How replacements in an 80-residue binder change its predicted fit to a retroviral capsid domain

The target is a protein from the barn swallow, Hirundo rustica rustica, annotated as containing the C-terminal domain of the retroviral Gag protein p24. Gag proteins build the retroviral particle.

Target sequence: MACADWARSATLAFPVRVGGRGGNPRTYSLVNPKDVQAIVKAITDRGINSAMVSTLIDSVFGGDDMLPFDIKQTCRLIFDGAGMIVFKQEWEDNCAKQLALVTGADHPLHGSSLQRLMGTDPTTITPQAQAKGLRAHEVMTTTRAAREAIRSASMVIAKPSPWSTIKQSESESFTQFVDRLQAALDSSALPSEAKGPVLAECLRQQCNSGTRSFYSHYHPGPISQT

The site on the target combines a strand, Thr11 to Gly19, with the loop before it, which carries Trp6, and helices that offer Pro33, Gln37, Val40, Phe69, Arg76 and Leu77. It is largely greasy, with scattered positive charge.

Structures and outcomes here are computed, not measured: each verdict reflects how favorably a structure prediction model rates the variant's interface. Whether any candidate really binds is unknown.

The first lead is a small protein with two strands and a helix. Its first strand runs along the target's strand.

Starting binder: SDEDEEDGEGFVKVKNSKGKPIFFNISFHLKKGEVTIEDLKYSDNNEDVDMDDEELMEILRPAVLEYLYEVEYGVSDDDQ

Backbone model:
Amino acid sequence: MACADWARSATLAFPVRVGGRGGNPRTYSLVNPKDVQAIVKAITDRGINSAMVSTLIDSVFGGDDMLPFDIKQTCRLIFDGAGMIVFKQEWEDNCAKQLALVTGADHPLHGSSLQRLMGTDPTTITPQAQAKGLRAHEVMTTTRAAREAIRSASMVIAKPSPWSTIKQSESESFTQFVDRLQAALDSSALPSEAKGPVLAECLRQQCNSGTRSFYSHYHPGPISQT
Amino acid sequence: SDEDEEDGEGFVKVKNSKGKPIFFNISFHLKKGEVTIEDLKYSDNNEDVDMDDEELMEILRPAVLEYLYEVEYGVSDDDQ
């Protein structure tokens, strides 16, 4: 059986426009795919911490109008698995800090929650429900929290990342590979909560062809990383 | 309104076997929960992708369906 030219653990996330018939547009603005494409190309060409990438991210997020759904989809395209894990943790922390400042019914975030700002509240779980149900100040708050989280995550993953360069050599056992990755992660600046998930992602993405071939034969399950 | 069929377009990231992200511009047709990929181009140079690459199509069709499901019913907390 020919092995896949594509990783079974591929992560797919994208902003998609589904048009209504007869010029019936959606009731909310989606992130323009061309803006996200420009960010991604700039990251590839210049690196995530470059001035051009920073300017493009500020332009897209600076409108203070991104729904939690749009934030997630955009960041899935910007970051790899490790970066996305760090980003989500920072985004959640930033949202929690803003909620902690709520002191009474006159505060614009009164009645909000971490679940509403992160897009996990059942009443605002879809982008349409978010557009209808989230207040403007909630959208502004979560967009600003995400913009800061992108900055924080970009600084973490742009530093020399010993774990991201550790690839299993052809002569290296899986156990030796895991040990090297674990040592690099243990000494890293990654938040403790991110180290386990990042290890798992690195094992999947950076193993050698022998290990990858073994797992493809033995565990040919569906692609679950979309 | 005509609810049988819809068209969509998007931007998709797929990692190759070496873990390098490859980006595509995708156009698709949705009919009764089934996705047909109508056009696929590499995002960086806009060149056509081989539409007979069944391995890639088998990755993309479920990914489009999963995204559309997330739009319709919400995102699970499991981001990959």

Problem: Could I trouble you to assess whether lysine in place of Val12, glutamine in place of Asn25 and methionine in place of Ile59 turn this binder into a better or a worse one?

Solution: A much worse binder, by prediction, so the lead stays. Val12, on the first strand, packs on target Leu12 and Phe14; helix residue Ile59 packs on target Trp6; Asn25 only grazes target Gln37. The model no longer places the candidate confidently. Lysine's charge probably suits the greasy patch at Val12 poorly, though the three replacements are not separated.

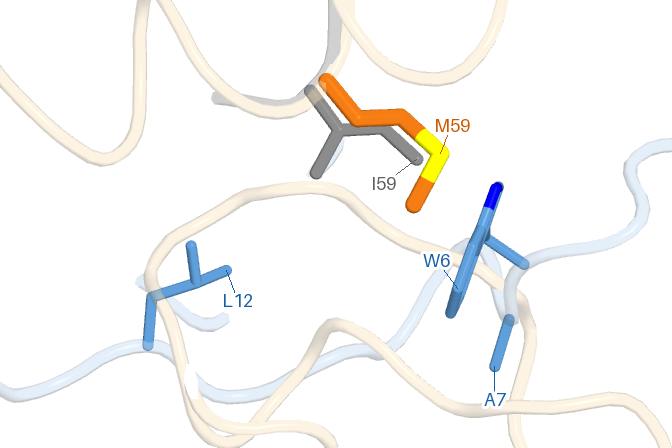
Methionine in place of Ile59, laid onto the earlier design's pose, near target Trp6, Ala7 and Leu12; the old side chain is gray, the new one orange and the target's residues blue. Here and below, any dashes link polar atoms that lie close in one sampled model; the text counts only contacts that most of the models share.

Problem: Can you please tell me, is the candidate with aspartate in place of Ser17, aspartate in place of Ser43 and leucine in place of Glu70 better, worse or the same as the current lead for binding the target?

Solution: Much worse, the model predicts, and the lead is kept. Ser17 and Ser43 sit in loops and make backbone hydrogen bonds to target Asp5 and Gln37. Glu70, on the helix, forms a salt bridge with target Arg76. Leucine cannot keep that charge pairing, a possible part of the loss, but no confident pose remains to show which replacement matters.

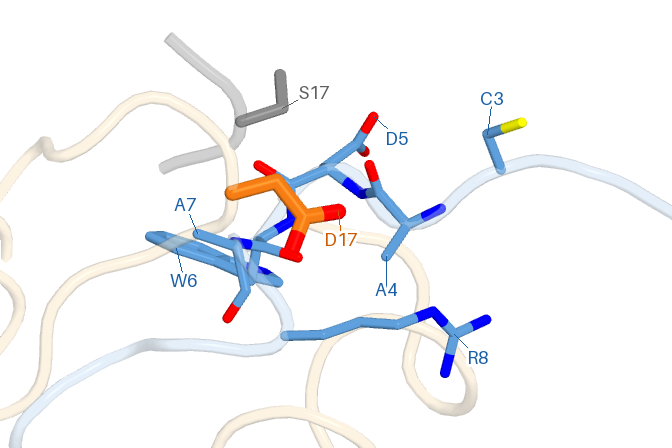
Aspartate in place of Ser17, laid onto the earlier design's pose, with target Cys3, Ala4, Asp5, Trp6, Ala7 and Arg8.

Problem: How would you describe the impact on binding of tryptophan in place of Glu9, lysine in place of Asn16 and tryptophan in place of Glu55?

Solution: Negligible, most likely; the lead does not change. On the first strand, Trp9 gives up a backbone hydrogen bond with target Arg17 and leans on target Pro33, while Lys16 still touches target Trp6. On the helix, Trp55 trades target Ala4 and Trp6 for Cys3. The gains and losses may simply offset each other.

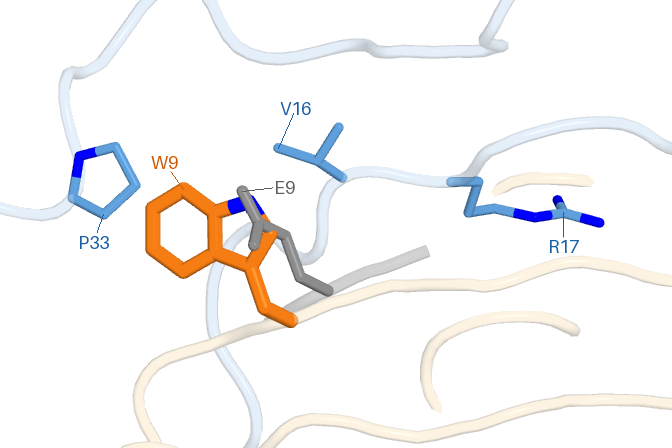
Tryptophan in place of Glu9, with target Val16, Arg17 and Pro33.

Problem: Which direction does binding move with phenylalanine in place of Lys13, on the first strand?

Solution: Upward, by prediction, and this candidate becomes the current lead. Lys13 makes hydrogen bonds to the backbone of target Arg76 and Phe79. Phe13 drops them and packs on target Val40 and Leu77 instead. A greasy aromatic ring probably suits these greasy neighbors better than a charged chain does, and as the only replacement it earns the credit.

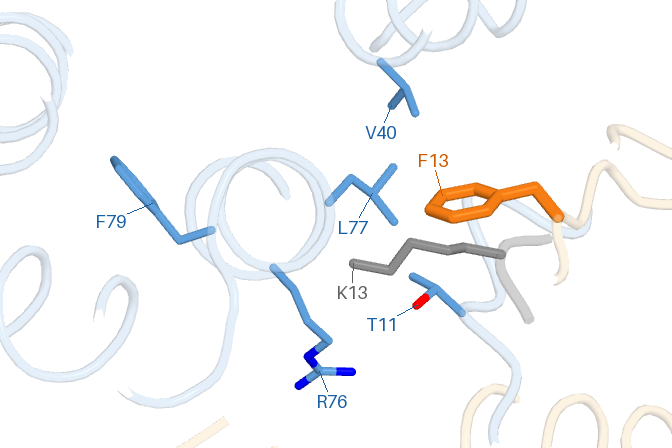
Phenylalanine in place of Lys13, with target Thr11, Val40, Arg76, Leu77 and Phe79.

Problem: In a hypothetical where the current lead acquires asparagine in place of Gly10, proline in place of Val14 and arginine in place of Lys15, which direction would binding move?

Solution: Sharply downward, most likely, so the lead stands. All three positions lie on the first strand. Gly10 lightly touches target Phe14, Pro15 and Val16, Val14 packs on target Trp6, and Lys15 shares a backbone hydrogen bond with target Ala7. Proline generally fits badly within a strand, which may contribute, but the pose is lost and the replacements came together.

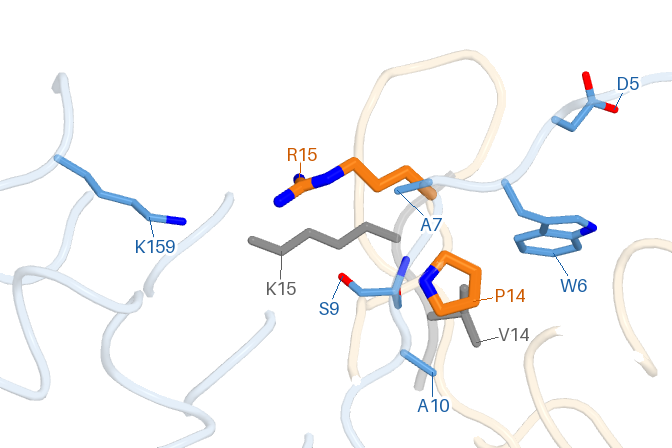
Arginine in place of Lys15 and proline in place of Val14, laid onto the earlier design's pose, with target Asp5, Trp6, Ala7, Ser9, Ala10 and Lys159.

Problem: Is the candidate with serine in place of Glu9, leucine in place of Ile59 and alanine in place of Gly74 a weaker or stronger partner for the target?

Solution: Far weaker, it appears from the prediction, and the lead is retained. Glu9 pairs through its backbone with target Val16, helix residue Ile59 packs on target Trp6 and Arg8, and loop residue Gly74 grazes target Ile125 and Thr126. These contacts do not explain so large a drop from such modest replacements, and no reliable new pose helps.

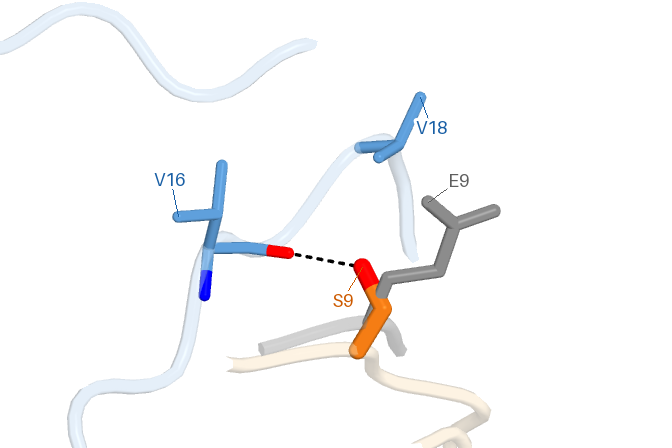
Serine in place of Glu9, with target Val16 and Val18.

Problem: Could I trouble you to assess whether alanine in place of Val14, glycine in place of Ser17 and glutamate in place of Gln80 make the lead a better or a worse binder?

Solution: Neither; it is predicted to stay comparable, and the lead remains. Ala14 still packs on target Trp6 and adds Thr11. Gly17 keeps the backbone hydrogen bond with target Asp5, which needs no side chain. At the binder's end, Glu80 loses a backbone hydrogen bond to target Lys88, apparently at little cost.

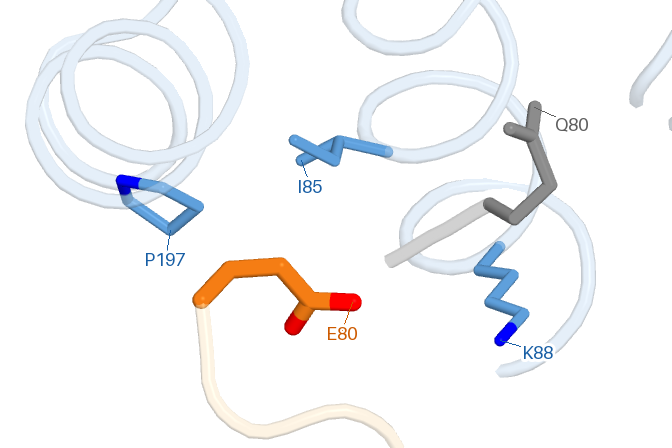
Glutamate in place of Gln80, with the old binder laid onto the new pose, near target Ile85, Lys88 and Pro197.

Problem: Can you please tell me, is the candidate with methionine in place of Phe11, tryptophan in place of Pro21 and valine in place of Ala63 better, worse or the same as the current lead?

Solution: Better, the model predicts, and all three replacements are carried forward. Met11, on the first strand, keeps target Pro33 and exchanges Gln37 for Lys34. Trp21, on the second strand, holds target Val40 and swaps Thr44 for Leu77. Val63, on the helix, packs on target Thr11. The added greasy surface plausibly helps, though no single replacement can be credited.

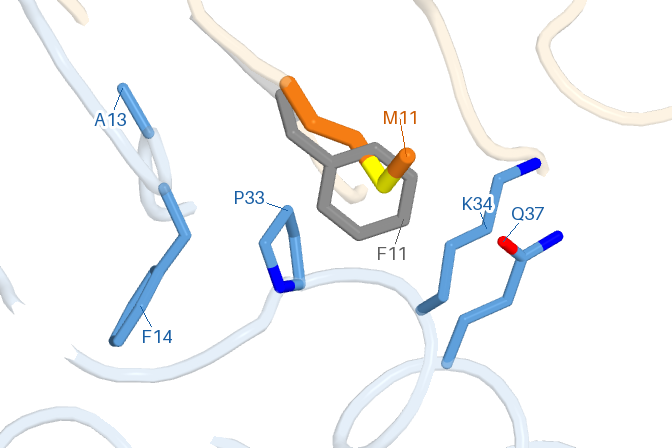
Methionine in place of Phe11, with target Ala13, Phe14, Pro33, Lys34 and Gln37.

Problem: How would you describe the impact of threonine in place of Val12, methionine in place of Trp21 and leucine in place of Ile22?

Solution: Strongly negative, most likely, and the lead holds. Met21 keeps target Val40 but loses Leu77, and Phe13 also lets go of Val40. Leu22 still packs on target Trp6, and Thr12 on Ala13. Salt bridges from the binder's Glu6 and Glu72 to target Arg26 vanish too. Losing tryptophan's broad ring may matter, but the shares cannot be divided.

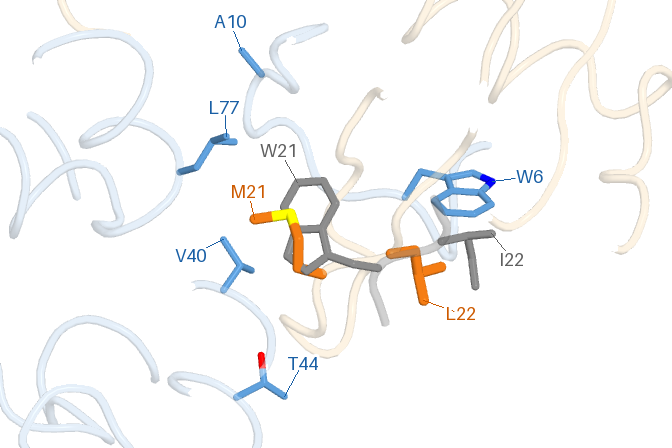
Methionine in place of Trp21 and leucine in place of Ile22, with target Trp6, Ala10, Val40, Thr44 and Leu77.

Problem: Which direction does binding move with phenylalanine in place of Asp79, in the loop near the binder's end?

Solution: Nowhere; it is predicted to stay flat, and the lead is unchanged. Asp79 forms a salt bridge with target Lys88, while Phe79 finds no lasting partner on the target. That charge pair therefore seems to add little.

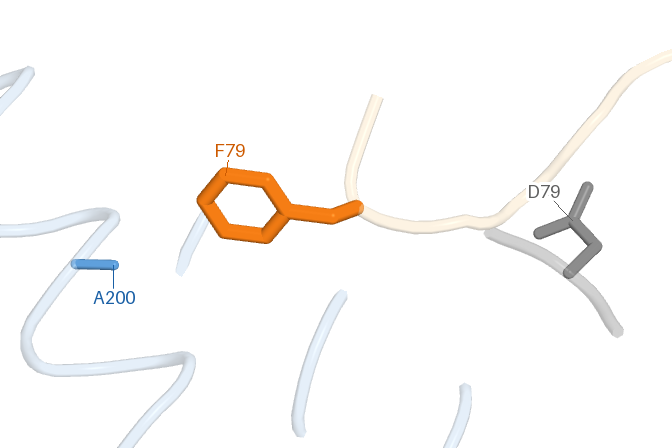
Phenylalanine in place of Asp79, with the old binder laid onto the new pose, near target Ala200.

Problem: In a hypothetical where the current lead acquires arginine in place of Glu5, glutamate in place of Val14 and alanine in place of Glu70, which direction would binding move?

Solution: Steeply downward, most likely, so the lead stays. Glu5 only brushes target Gly20. Val14 packs on target Trp6, and Glu70 bonds to target Gln73 and pairs with Arg76. Alanine is too small and neutral to replace Glu70's contacts, a likely part of the harm, but the pose is uncertain and the effects are not separated.

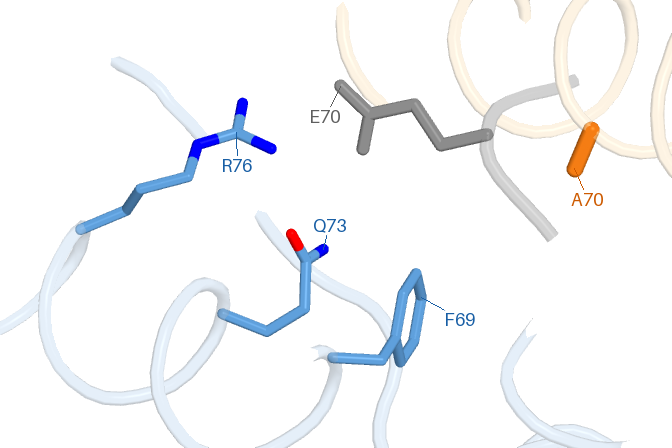
Alanine in place of Glu70, laid onto the earlier design's pose, with target Phe69, Gln73 and Arg76.

Problem: Is the candidate with leucine in place of Val14, aspartate in place of Ser17 and glutamate in place of Ile59 a weaker or stronger partner for the target?

Solution: Stronger, it appears from the prediction, and all three replacements join the lead. Leu14 keeps target Trp6 and reaches Ala10, which its larger side chain may allow. Asp17 keeps the backbone hydrogen bond with target Asp5 despite the like charge nearby. Glu59 still packs on Trp6. The gain belongs to the set, not to any one member.

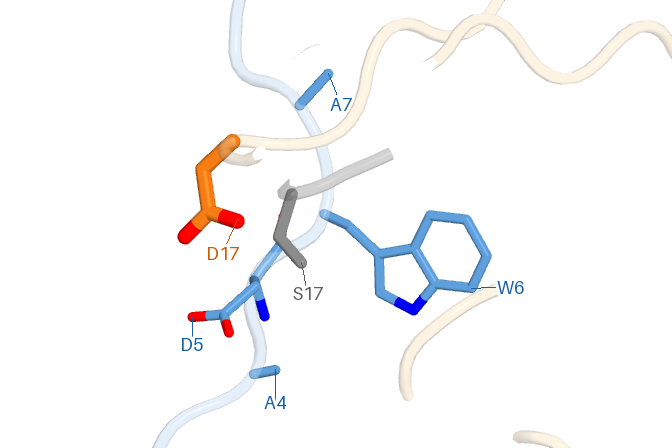
Aspartate in place of Ser17, with target Ala4, Asp5, Trp6 and Ala7.

Problem: Could I trouble you to assess whether threonine in place of Lys15, glutamate in place of Tyr67 and tyrosine in place of Asp78 give a better or a worse binder?

Solution: A much worse binder, by prediction; the lead is kept. Tyr67, on the helix, packs on target Leu12, Pro15 and Phe69. Lys15 only skims target Ala7, Arg8 and Ser9, and Asp78 has no steady contact. A charged glutamate probably suits Tyr67's greasy surroundings badly, though the replacements came together and no confident pose survives.

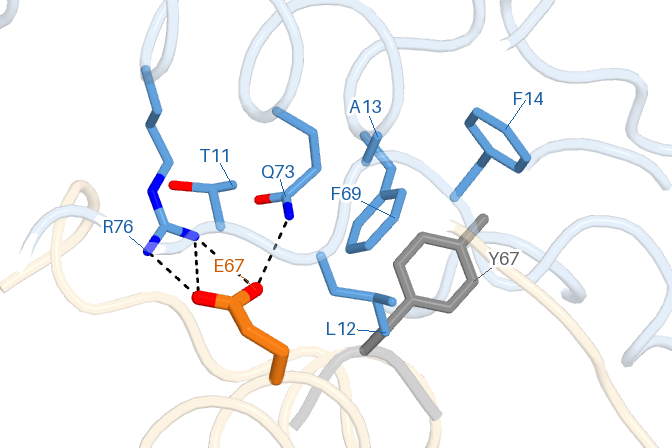
Glutamate in place of Tyr67, with target Thr11, Leu12, Ala13, Phe14, Phe69, Gln73 and Arg76.

Problem: Can you please tell me, is the candidate with aspartate in place of Glu3, glycine in place of Asp17 and tyrosine in place of Asp79 better, worse or the same as the current lead?

Solution: About the same, the model predicts, so the lead does not move. Gly17 loses the bond and packing with target Asp5, but also the like charge beside it, which may balance out. Position 3 touches nothing steadily, Tyr79 only brushes target Lys88, and the binder's Asp77 gains a salt bridge with that lysine.

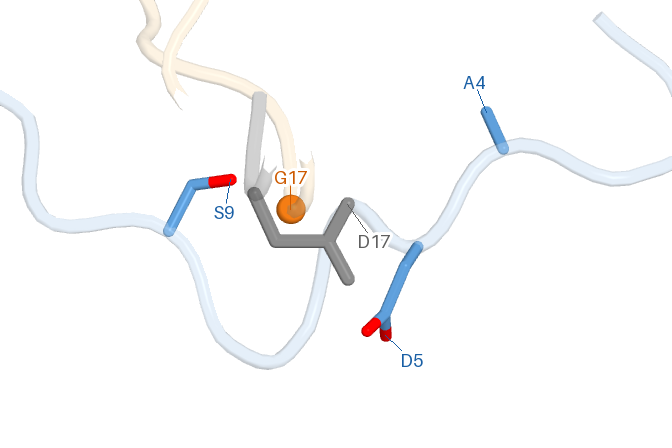
Glycine in place of Asp17, with target Ala4, Asp5 and Ser9.

Problem: How would you describe the impact on binding of arginine in place of Tyr73, near the end of the helix?

Solution: Negligible, most likely, and the lead stays. Tyrosine and arginine alike only graze target Ile125 and Thr126, so there is little contact to lose. A new salt bridge between the binder's Asp77 and target Lys88 brings no clear predicted benefit.

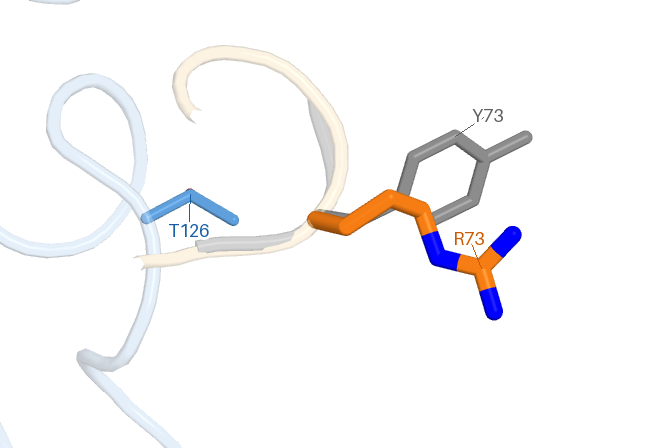
Arginine in place of Tyr73, with target Thr126.

Problem: Which direction does binding move with aspartate in place of Glu3, methionine in place of Phe13 and glutamine in place of Asn16?

Solution: Far downward, by prediction, and the lead is retained. Phe13 packs on target Ala13, Val36, Gln37, Val40 and Leu77; Met13 keeps only Leu77 and loses a backbone hydrogen bond with Thr11. Gln16 moves from target Asp5 to Trp6, and position 3 stays free of contact. Losing the aromatic ring is the likeliest cause, though not an isolated one.

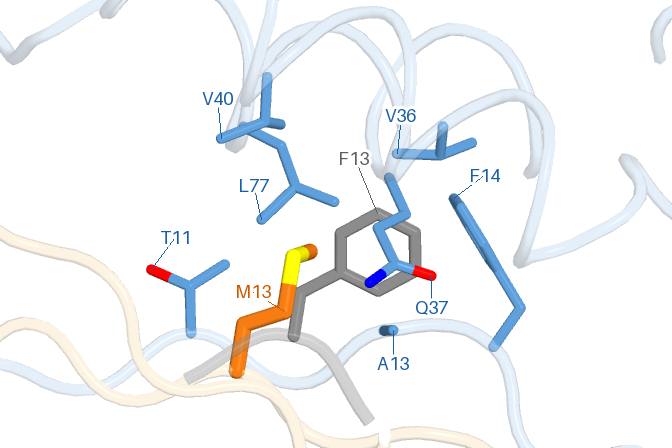
Methionine in place of Phe13, with target Thr11, Ala13, Phe14, Val36, Gln37, Val40 and Leu77.

Problem: In a hypothetical where the current lead acquires lysine in place of Glu3, in the loop before the first strand, which direction would binding move?

Solution: Probably nowhere; it is predicted to stay flat, and the lead remains. Neither side chain holds a steady contact with the target. Elsewhere, Met11 gains a backbone hydrogen bond with target Phe14 while Val64 lets go of target Leu12, with no clear net effect.

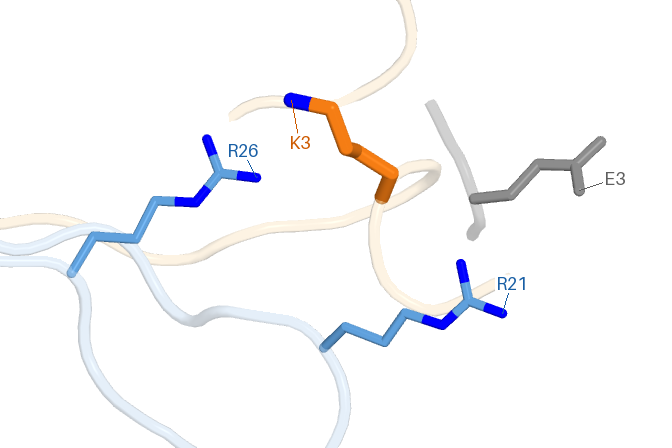
Lysine in place of Glu3, with target Arg21 and Arg26.

The overall best is therefore the lead formed when leucine, aspartate and glutamate entered at positions 14, 17 and 59. It also carries Phe13, Met11, Trp21 and Val63, and its interface is predicted to be far better than the starting binder's.

Final binder: SDEDEEDGEGMVFLKNDKGKWIFFNISFHLKKGEVTIEDLKYSDNNEDVDMDDEELMEELRPVVLEYLYEVEYGVSDDDQ

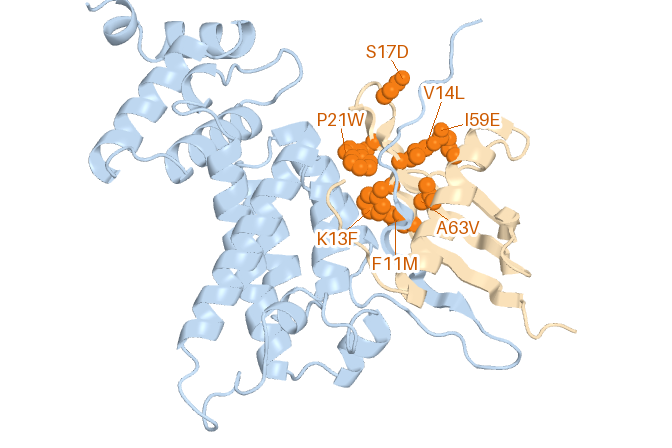
The whole final complex, with the target pale blue, the binder pale orange and the side chains that differ from the start shown as orange spheres.

What does this target want from a binder? The predictions favor a first strand that pairs along the target's strand and carries greasy side chains. Position 13 gives the clearest lesson: phenylalanine, tested alone, beats lysine among target Val40 and Leu77, and methionine there came with a large loss. Position 14 faces target Trp6, where leucine sits in the best design and alanine is tolerated; proline and glutamate appeared only in failing sets. Tryptophan at 21 and valine at 63 belong to a set that improved the prediction.

On the helix, the predictions favor keeping an aromatic residue at 67, against target Leu12, Pro15 and Phe69, and an acid at 70, facing target Arg76. Every set that changed either one fared much worse, though never in isolation. Position 59 need not be greasy, since glutamate works in the best design. Position 17 accepts serine, glycine or aspartate in at least some settings.

Positions 3, 73 and 79 look free to vary, because single replacements there changed little. What to avoid, as far as these predictions go, is putting charge into the greasy patches or trimming the large side chains that fill them.